Client: The target is a helix-turn-helix transcriptional regulator from an Acidobacteriota bacterium.

Target sequence: MDVTRIRQAVRSRLATLGVSQHALARALGVSQATLSLWLNGHREPPAGFEAAAMAELDVIEAAERAATEARTEALARGRADRTGEWRPGVRRKRHGREPARR

Starting nanobody: EVQLVESGGGLVQTGDSLRLSCAASGSGLGTRVMAWFRQAPGKQRELVARVNAFNDPDYADFAKVRFTISRDTAKQTVYLQMSSLRPEDTAVYYCAVRIGIYDYWGQGTQVTVSS

Co-folded model of the target and the binder:
Amino acid sequence: MDVTRIRQAVRSRLATLGVSQHALARALGVSQATLSLWLNGHREPPAGFEAAAMAELDVIEAAERAATEARTEALARGRADRTGEWRPGVRRKRHGREPARR
Amino acid sequence: EVQLVESGGGLVQTGDSLRLSCAASGSGLGTRVMAWFRQAPGKQRELVARVNAFNDPDYADFAKVRFTISRDTAKQTVYLQMSSLRPEDTAVYYCAVRIGIYDYWGQGTQVTVSS
Repeated sequence: MDVTRIRQAVRSRLATLGVSQHALARALGVSQATLSLWLNGHREPPAGFEAAAMAELDVIEAAERAATEARTEALARGRADRTGEWRPGVRRKRHGREPARR
Repeated sequence: EVQLVESGGGLVQTGDSLRLSCAASGSGLGTRVMAWFRQAPGKQRELVARVNAFNDPDYADFAKVRFTISRDTAKQTVYLQMSSLRPEDTAVYYCAVRIGIYDYWGQGTQVTVSS
């Protein structure tokens, strides 16, 4: 079965792209701790994990190559900002920018 | 281009129920992280509920009992079912989608709960 290869492929791609596990976890809407358990084989990932992870990494990779044009347009129109904290029960200002906890 | 359109807001009475919808336009958005936020006058925008890439929901404490987030992946639409509404729920409700390292926001829909 290719589950081990899938985990290794995701880790390898993170390294190649310079993308942290934290950034991928945020894009998937899970904690970094949960993603770490999936990637090191201590917990089985949910159905669709590889497809979701690769889709987010594809977007991040494409954005870095075309980053100036696509990102600048979205930011200039005021309809996008960099990812913030979305976890319930944590008080954050929507107008200030701080890294997501954990 | 990503666009989010919220609908379903309005004026209701205390105790009523209301269902908000948010349709995302753009390709490949059916399984992205999506969320509802709200902002009451003079207050900071706050998370109400989110659904992650695997359809696991997460709720603010005030919403856990009375609100339910759900998603139709094929329509790229997220819903917020609100029950037992109170005047304190009066706010503009915003939909958001996370794509890669950016969040995209709708323009919001007003919910007003009268006594």

Consultant: Every structure and binding outcome here is a computed prediction, not a measurement.

Client: Numbering sequentially along each chain, what does D103N do in the nanobody's CDR3?

Consultant: It makes the design less likely to bind, by the model. Asp103 hydrogen-bonds to the target's Trp86 and to the backbones of Asp81 and Gly84. Asparagine would relieve a like-charge pairing with Asp81, yet the complex becomes too uncertain to read, so the carboxylate may be worth more as an acceptor than it costs in repulsion. The starting design remains the reference.

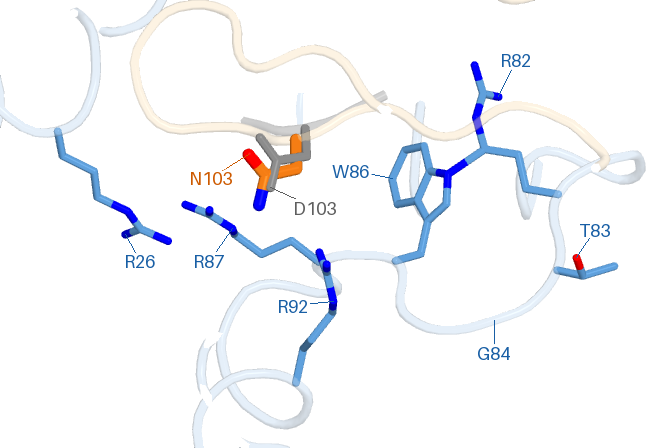
D103N near the target's Thr83, Gly84 and Trp86, with the old side chain gray, the new one orange and target residues blue. These views use one predicted model apiece and draw its polar contacts as dashes; the text goes by what most predictions agree on, which may be fewer bonds.

Client: What about N52K, in CDR2?

Consultant: The model makes this design far less likely to bind. Asn52 lies against the target's Gly29 and hydrogen-bonds to its backbone. With lysine, no reliable placement emerges. A short amide probably suits this close approach better than a long, charged chain.

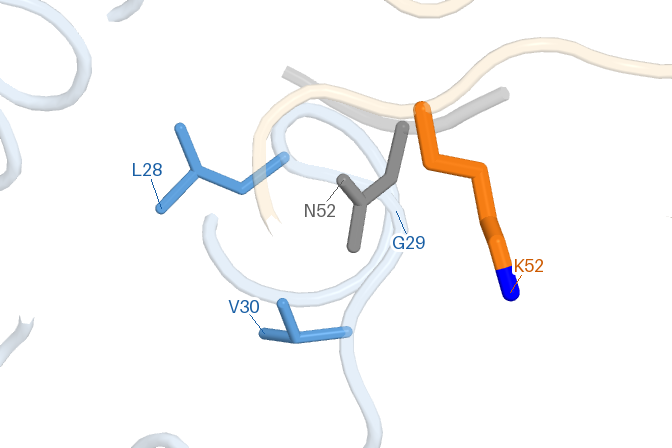
N52K beside the target's Leu28, Gly29 and Val30.

Client: And R50D with Y59D, also in CDR2?

Consultant: Binding becomes much less likely in the prediction. Arg50 hydrogen-bonds to the target's Gly29 backbone and rests on Trp86, while Tyr59 only grazes Pro88. The new complex is unresolved. Aspartate cannot donate arginine's hydrogen bond, which makes position 50 a suspect, though either change could be responsible.

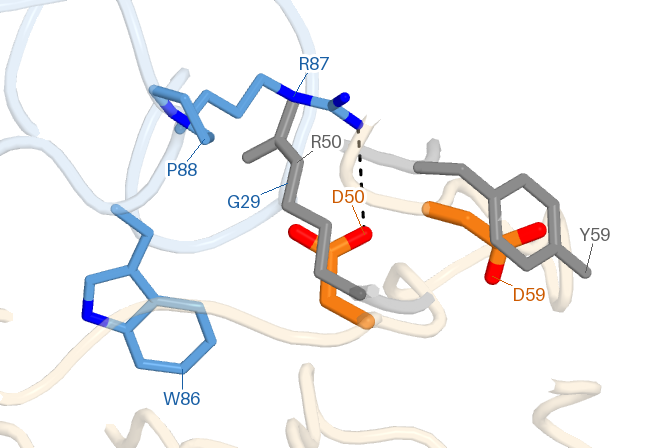
R50D and Y59D with the target's Gly29, Trp86 and Pro88.

Client: How does V33I fare in CDR1?

Consultant: It is far less likely to bind, by the model. Val33 touches the target's Leu28 and Trp86. Isoleucine adds just one carbon, yet the nanobody has no dependable position on the target, which suggests little spare room here.

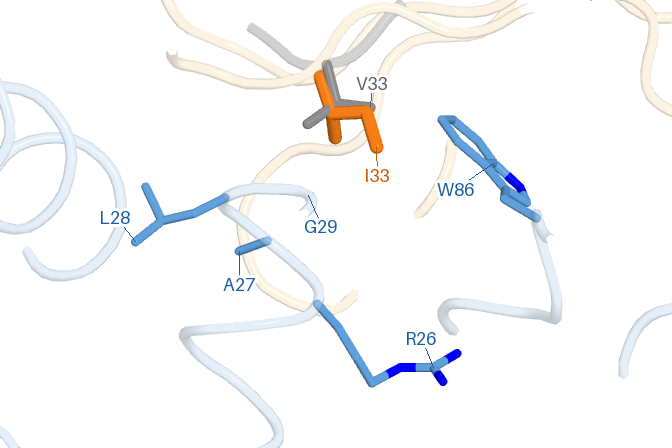
V33I near the target's Leu28 and Trp86.

Client: What happens with Y104L in CDR3?

Consultant: The predicted likelihood of binding drops sharply. Tyr104 sits against the target's Ala80, and the leucine design yields no trustworthy arrangement. Losing that one modest contact does not readily explain so large an effect.

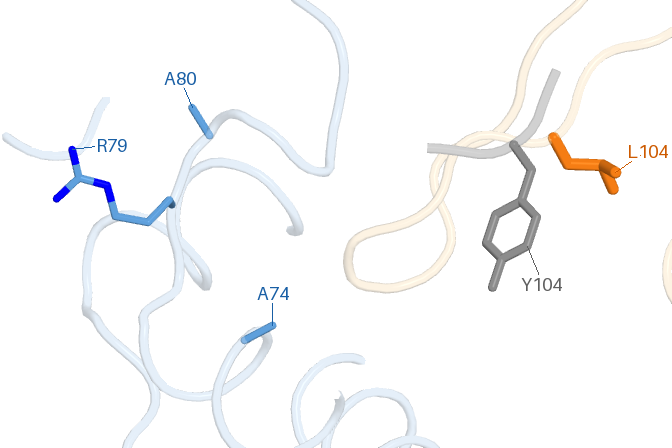
Y104L with the target's Arg79 and Ala80.

Client: Suppose Y104K is paired with A35P in CDR1?

Consultant: That design is about as likely to bind as the reference, by the model. Ala35 touches the target's Trp86 and Tyr104 its Ala80, whereas neither replacement keeps a steady contact. The nanobody shifts, and its Val33 and Phe37 also leave Trp86, while its Arg32 stops packing against Glu56. In exchange, its Arg98 meets the target's Arg26 and its Asp103 forms a salt bridge there. Gains and losses seem to cancel, and the reference stays.

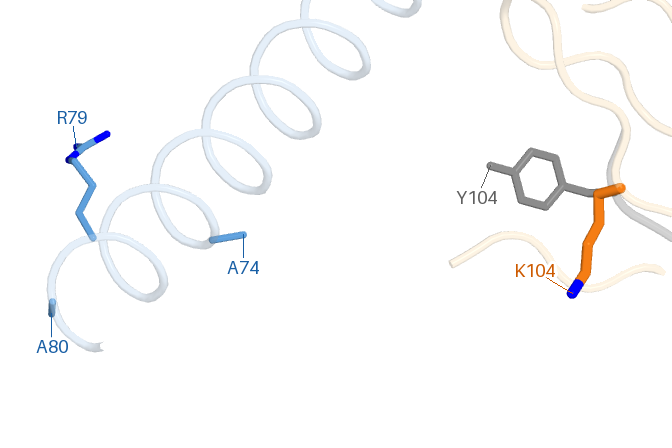
Y104K near the target's Arg79 and Ala80.

Client: What do G100A and I101R do together in CDR3?

Consultant: They leave the nanobody less likely to bind, according to the model. Gly100 hydrogen-bonds through its backbone to the target's Glu56, while Ile101 touches Ile60 and pairs backbones with Thr83. The altered design cannot be placed with confidence. A charge beside the hydrophobic Ile60 could be costly, but this design cannot separate the two changes.

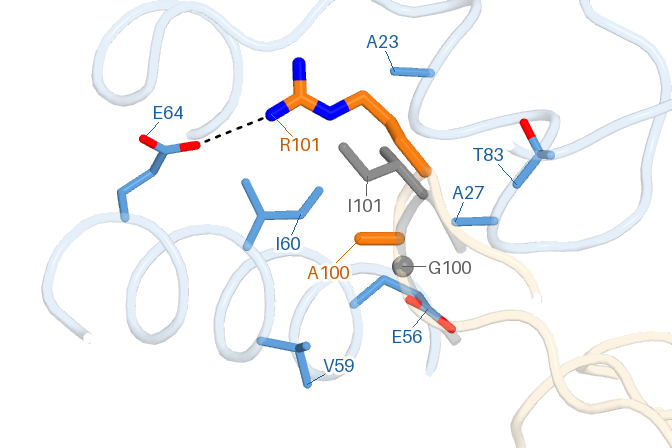
G100A and I101R near the target's Glu56, Ile60 and Thr83.

Client: And G100P with D103L?

Consultant: By the model, binding is far less likely. The new contacts are unreadable, but both changes remove useful chemistry. Proline lacks the backbone NH that Gly100 can offer the target's Glu56, and leucine cannot make the side-chain hydrogen bonds available to Asp103 near Gly84 and Trp86.

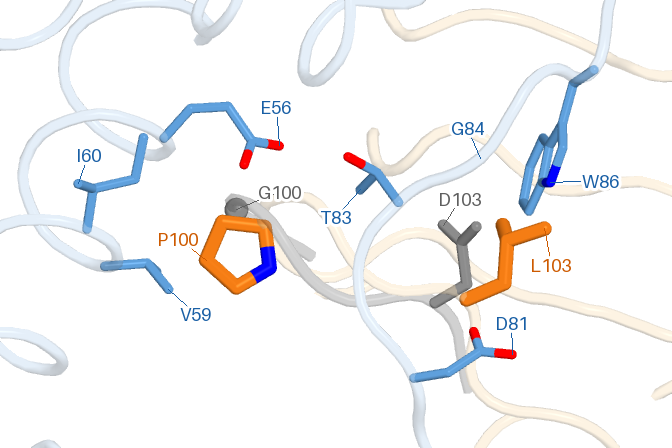
G100P and D103L laid onto the earlier design's pose, with the target's Glu56, Gly84 and Trp86.

Client: How about R50K in CDR2 with R98L in CDR3?

Consultant: This design is far more likely to bind, by the model, and becomes the reference. Arg98 hydrogen-bonds to the target's Arg26 and Gly84 backbones and touches Ala27, Thr83 and Trp86; Leu98 simply leans on Arg26. Lys50 only brushes the target's Gly29, giving up arginine's Trp86 contact. As the nanobody shifts, its Ile101 loses the bond to Thr83, and its Tyr102 trades the target's Asp81 and Arg82 for Ala63. Removing a positive charge near Arg26 may help, though neither change is isolated.

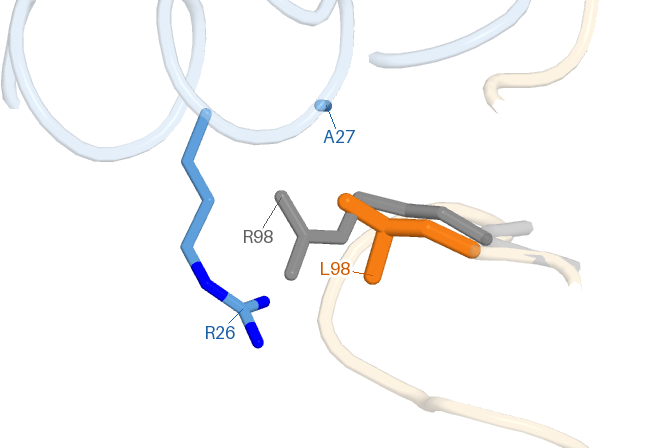
R98L beside the target's Arg26 and Ala27, with the old binder laid onto the new pose.

Client: From that reference, what does F54Q do in CDR2?

Consultant: It makes predicted binding much less likely. Phe54 nestles among the target's Leu28, Val30, Trp38, Pro46, Phe49 and Ala52, a hydrophobic pocket well suited to an aromatic ring. With polar glutamine the model finds no convincing complex, suggesting that this ring is an anchor.

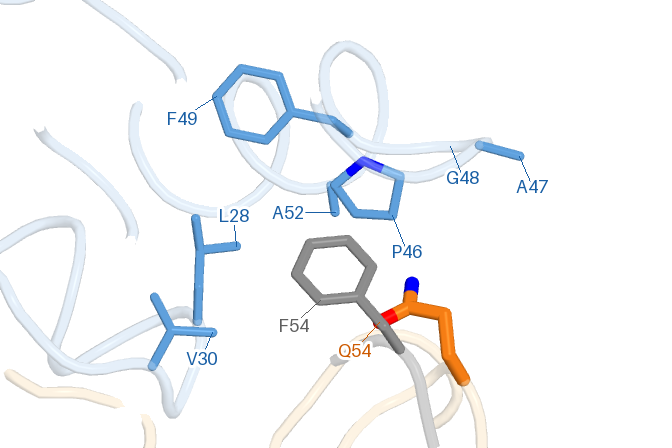
F54Q laid onto the earlier design's pose, among the target's Leu28, Val30, Pro46, Phe49 and Ala52.

Client: What about T31S in CDR1 with L98R?

Consultant: The pair is less likely to bind than the reference, by the model. Neither threonine nor serine at 31 holds a steady contact. The pose shifts, and where Leu98 rests on the target's Arg26, arginine touches Ala27 and brings its own positive charge close to Arg26. Repulsion is a plausible cause, though T31S could contribute.

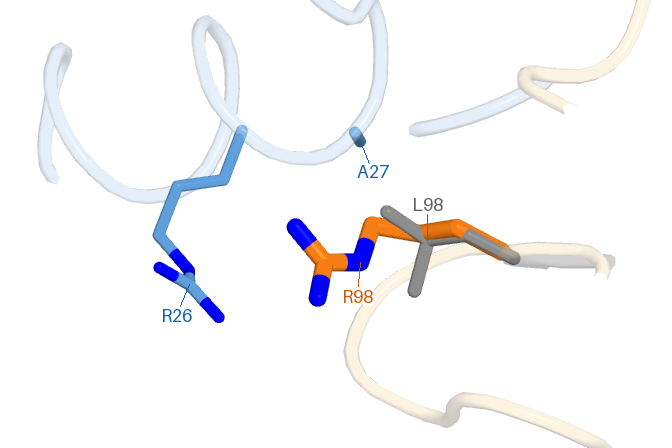
L98R with the target's Arg26 and Ala27.

Client: And G100A by itself?

Consultant: The model now rates the design more likely to bind, and it becomes the reference. With a shift in pose, Ala100 keeps glycine's backbone hydrogen bond to the target's Glu56 and adds contacts with Val59 and Ile60. Its methyl group appears to fit this hydrophobic helix face. The earlier setback with G100A may therefore reflect I101R or the different background.

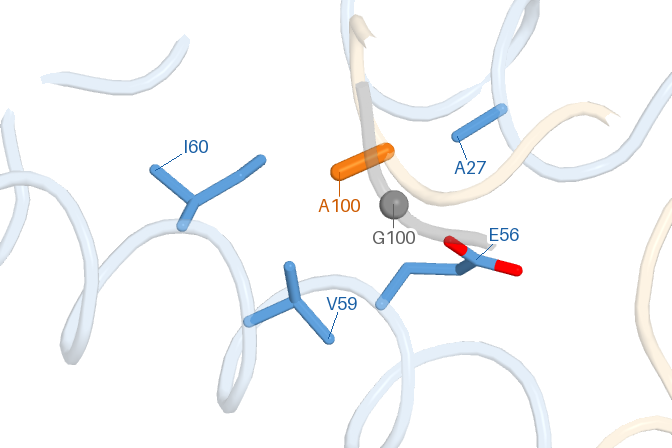
G100A against the target's Glu56, Val59 and Ile60.

Client: What comes of K50H?

Consultant: Binding is less likely, by the model. Lys50 just reaches the target's Gly29, while histidine keeps no steady contact and the pose moves. Lysine's length or positive charge may matter, although so light a contact is thin evidence.

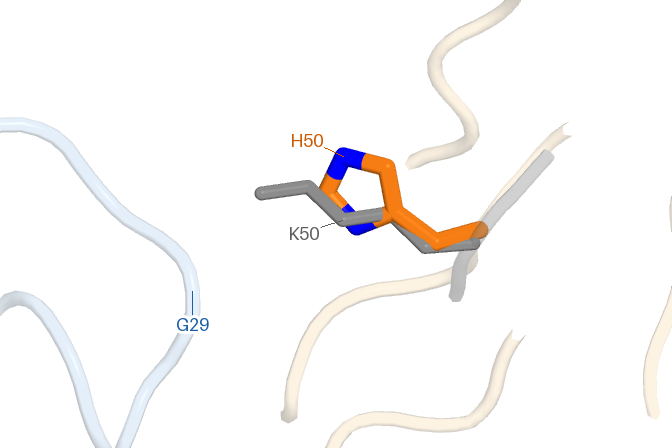
K50H near the target's Gly29.

Client: How do F54N and I101V fare together?

Consultant: They make the design far less likely to bind in the prediction, and its placement is unclear. Ile101 has no steady contact in this reference, whereas Phe54 fills the target's pocket around Trp38 and Phe49. Small, polar asparagine is the likelier culprit, in keeping with the glutamine result.

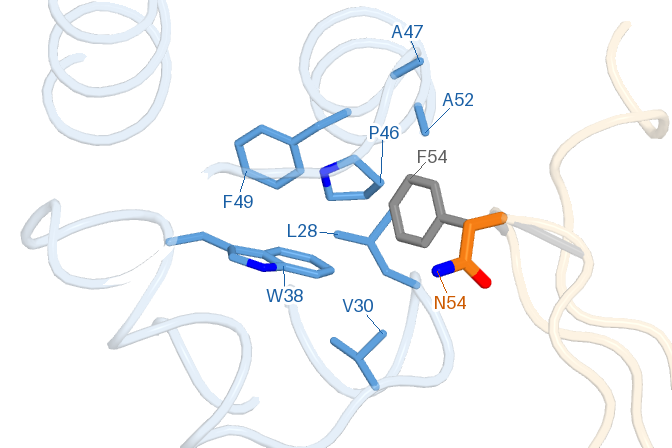
F54N laid onto the earlier design's pose, near the target's Leu28, Val30, Trp38 and Phe49.

Client: What about K50S with Y102R?

Consultant: By the model, this design is much less likely to bind. Lys50's light touch on the target's Gly29 disappears, as does Tyr102's contact with Ala63, and neither replacement finds a steady partner. The nanobody shifts so that its Ile101 meets the target's Val59, Ile60 and Ala63, while its Ala100 leaves Val59. Those new contacts apparently do not compensate, and either change may be to blame.

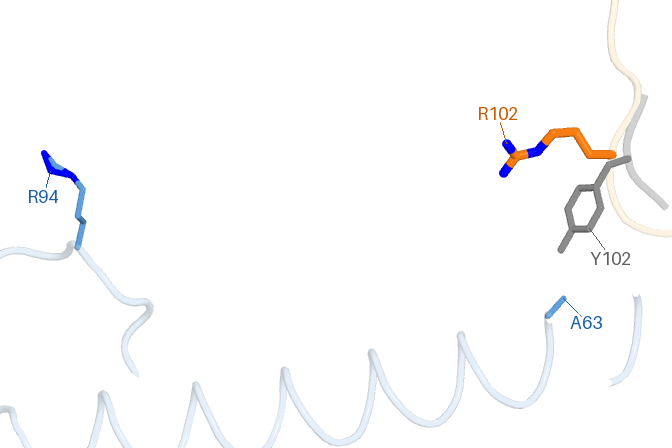
Y102R with the target's Ala63 and Arg94.

Client: And L29V in CDR1 with L98I?

Consultant: This one is more likely to bind, by the model, and takes over as the reference. The nanobody's residue 29 has no steady target contact before or after. Ile98 only skims the target's Arg26 and Ala27, where Leu98 presses on Arg26, and the nanobody's Asp103 gains a salt bridge to Arg26. Isoleucine may leave that arginine freer to pair, but an indirect effect of L29V cannot be excluded.

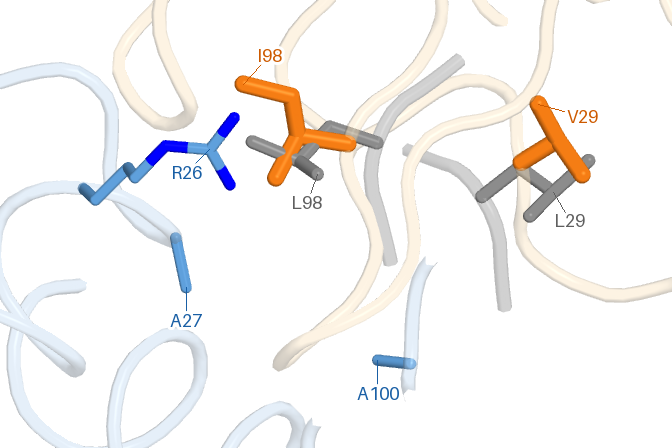
L98I and L29V, with the target's Arg26 and Ala27.

Client: What do R32E and V33R do in CDR1?

Consultant: The predicted chance of binding falls steeply, with no credible complex to inspect. Arg32 forms a salt bridge with the target's Glu56, so glutamate would turn attraction into repulsion. Val33 contacts the target's Leu28, where arginine would bring bulk and charge to a hydrophobic spot. Either could be enough.

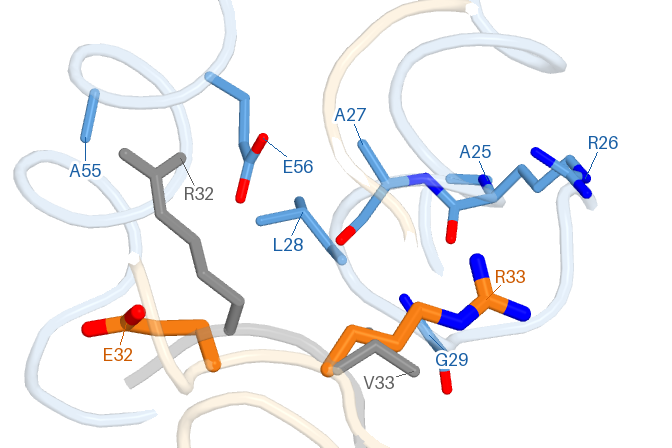
R32E and V33R laid onto the earlier design's pose, near the target's Leu28 and Glu56.

Client: And I99L with Y102E in CDR3?

Consultant: The design is far less likely to bind, by the model. Ile99 and Tyr102 both lie against the target's Val59 in the reference. After a shift, Leu99 instead hydrogen-bonds through its backbone to the target's Arg26, which Ile98 also presses on, and Glu102 has no steady contact. Ala100 leaves Val59 too. Uncovering that hydrophobic patch probably outweighs the new bond, though the changes are not separated.

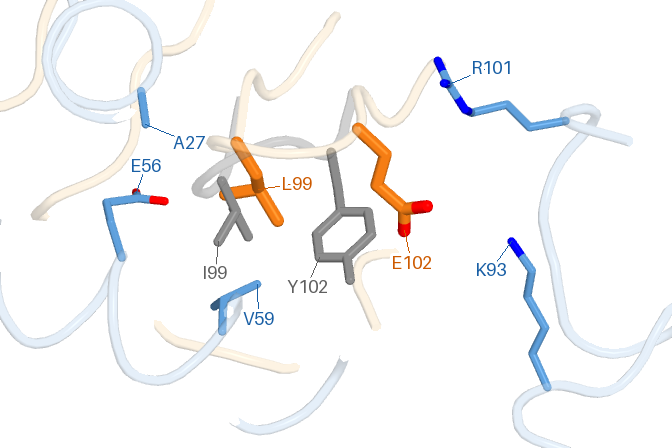
I99L and Y102E near the target's Ala27, Glu56 and Val59, with the old binder laid onto the new pose.

Client: Which design comes out best overall?

Consultant: The one carrying L29V, R50K, R98I and G100A. By the model it is far more likely to bind than the start, and its interface is predicted with confidence.

Its sequence: EVQLVESGGGLVQTGDSLRLSCAASGSGVGTRVMAWFRQAPGKQRELVAKVNAFNDPDYADFAKVRFTISRDTAKQTVYLQMSSLRPEDTAVYYCAVIIAIYDYWGQGTQVTVSS

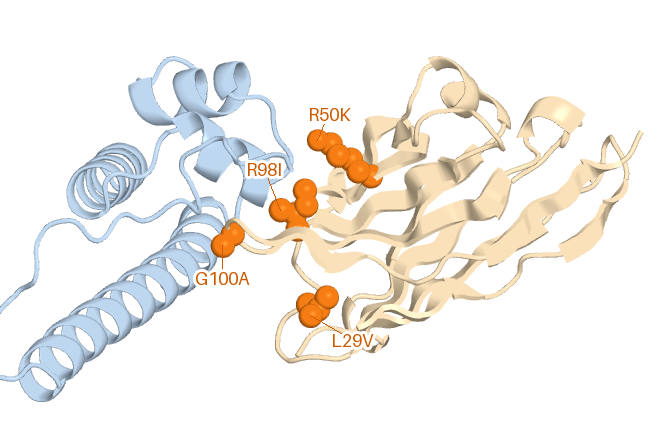
The whole final complex, with the target pale blue, the binder pale orange and side chains that differ from the start as orange spheres.

Client: So what does this target want from a binder?

Consultant: The predictions favor an aromatic anchor, the nanobody's Phe54, in the pocket formed by the target's Leu28, Val30, Trp38, Pro46, Phe49 and Ala52. Beside it, compact Val33 and Ala53 meet the target's Leu28, while Asn52 and Lys50 hydrogen-bond to its Gly29 backbone.

On the helix bearing the target's Glu56, Val59 and Ile60, they favor a positive Arg32 for the salt bridge, a small Ala100 with its backbone NH free, and hydrophobic cover from Ile99 and Tyr102. Near the target's Arg26, they favor an uncharged, aliphatic residue at 98 and an acidic Asp103. The starting contacts with the target's Arg79 through Pro88 appear dispensable, since the best design does without them.

The predictions argue against polar amides at 54, larger residues at 33, lysine at 52 and shorter substitutes for Lys50. With less certainty, because these changes come in pairs, they also disfavor an acid at 32, arginine at 98, proline at 100 and a charged residue at 102.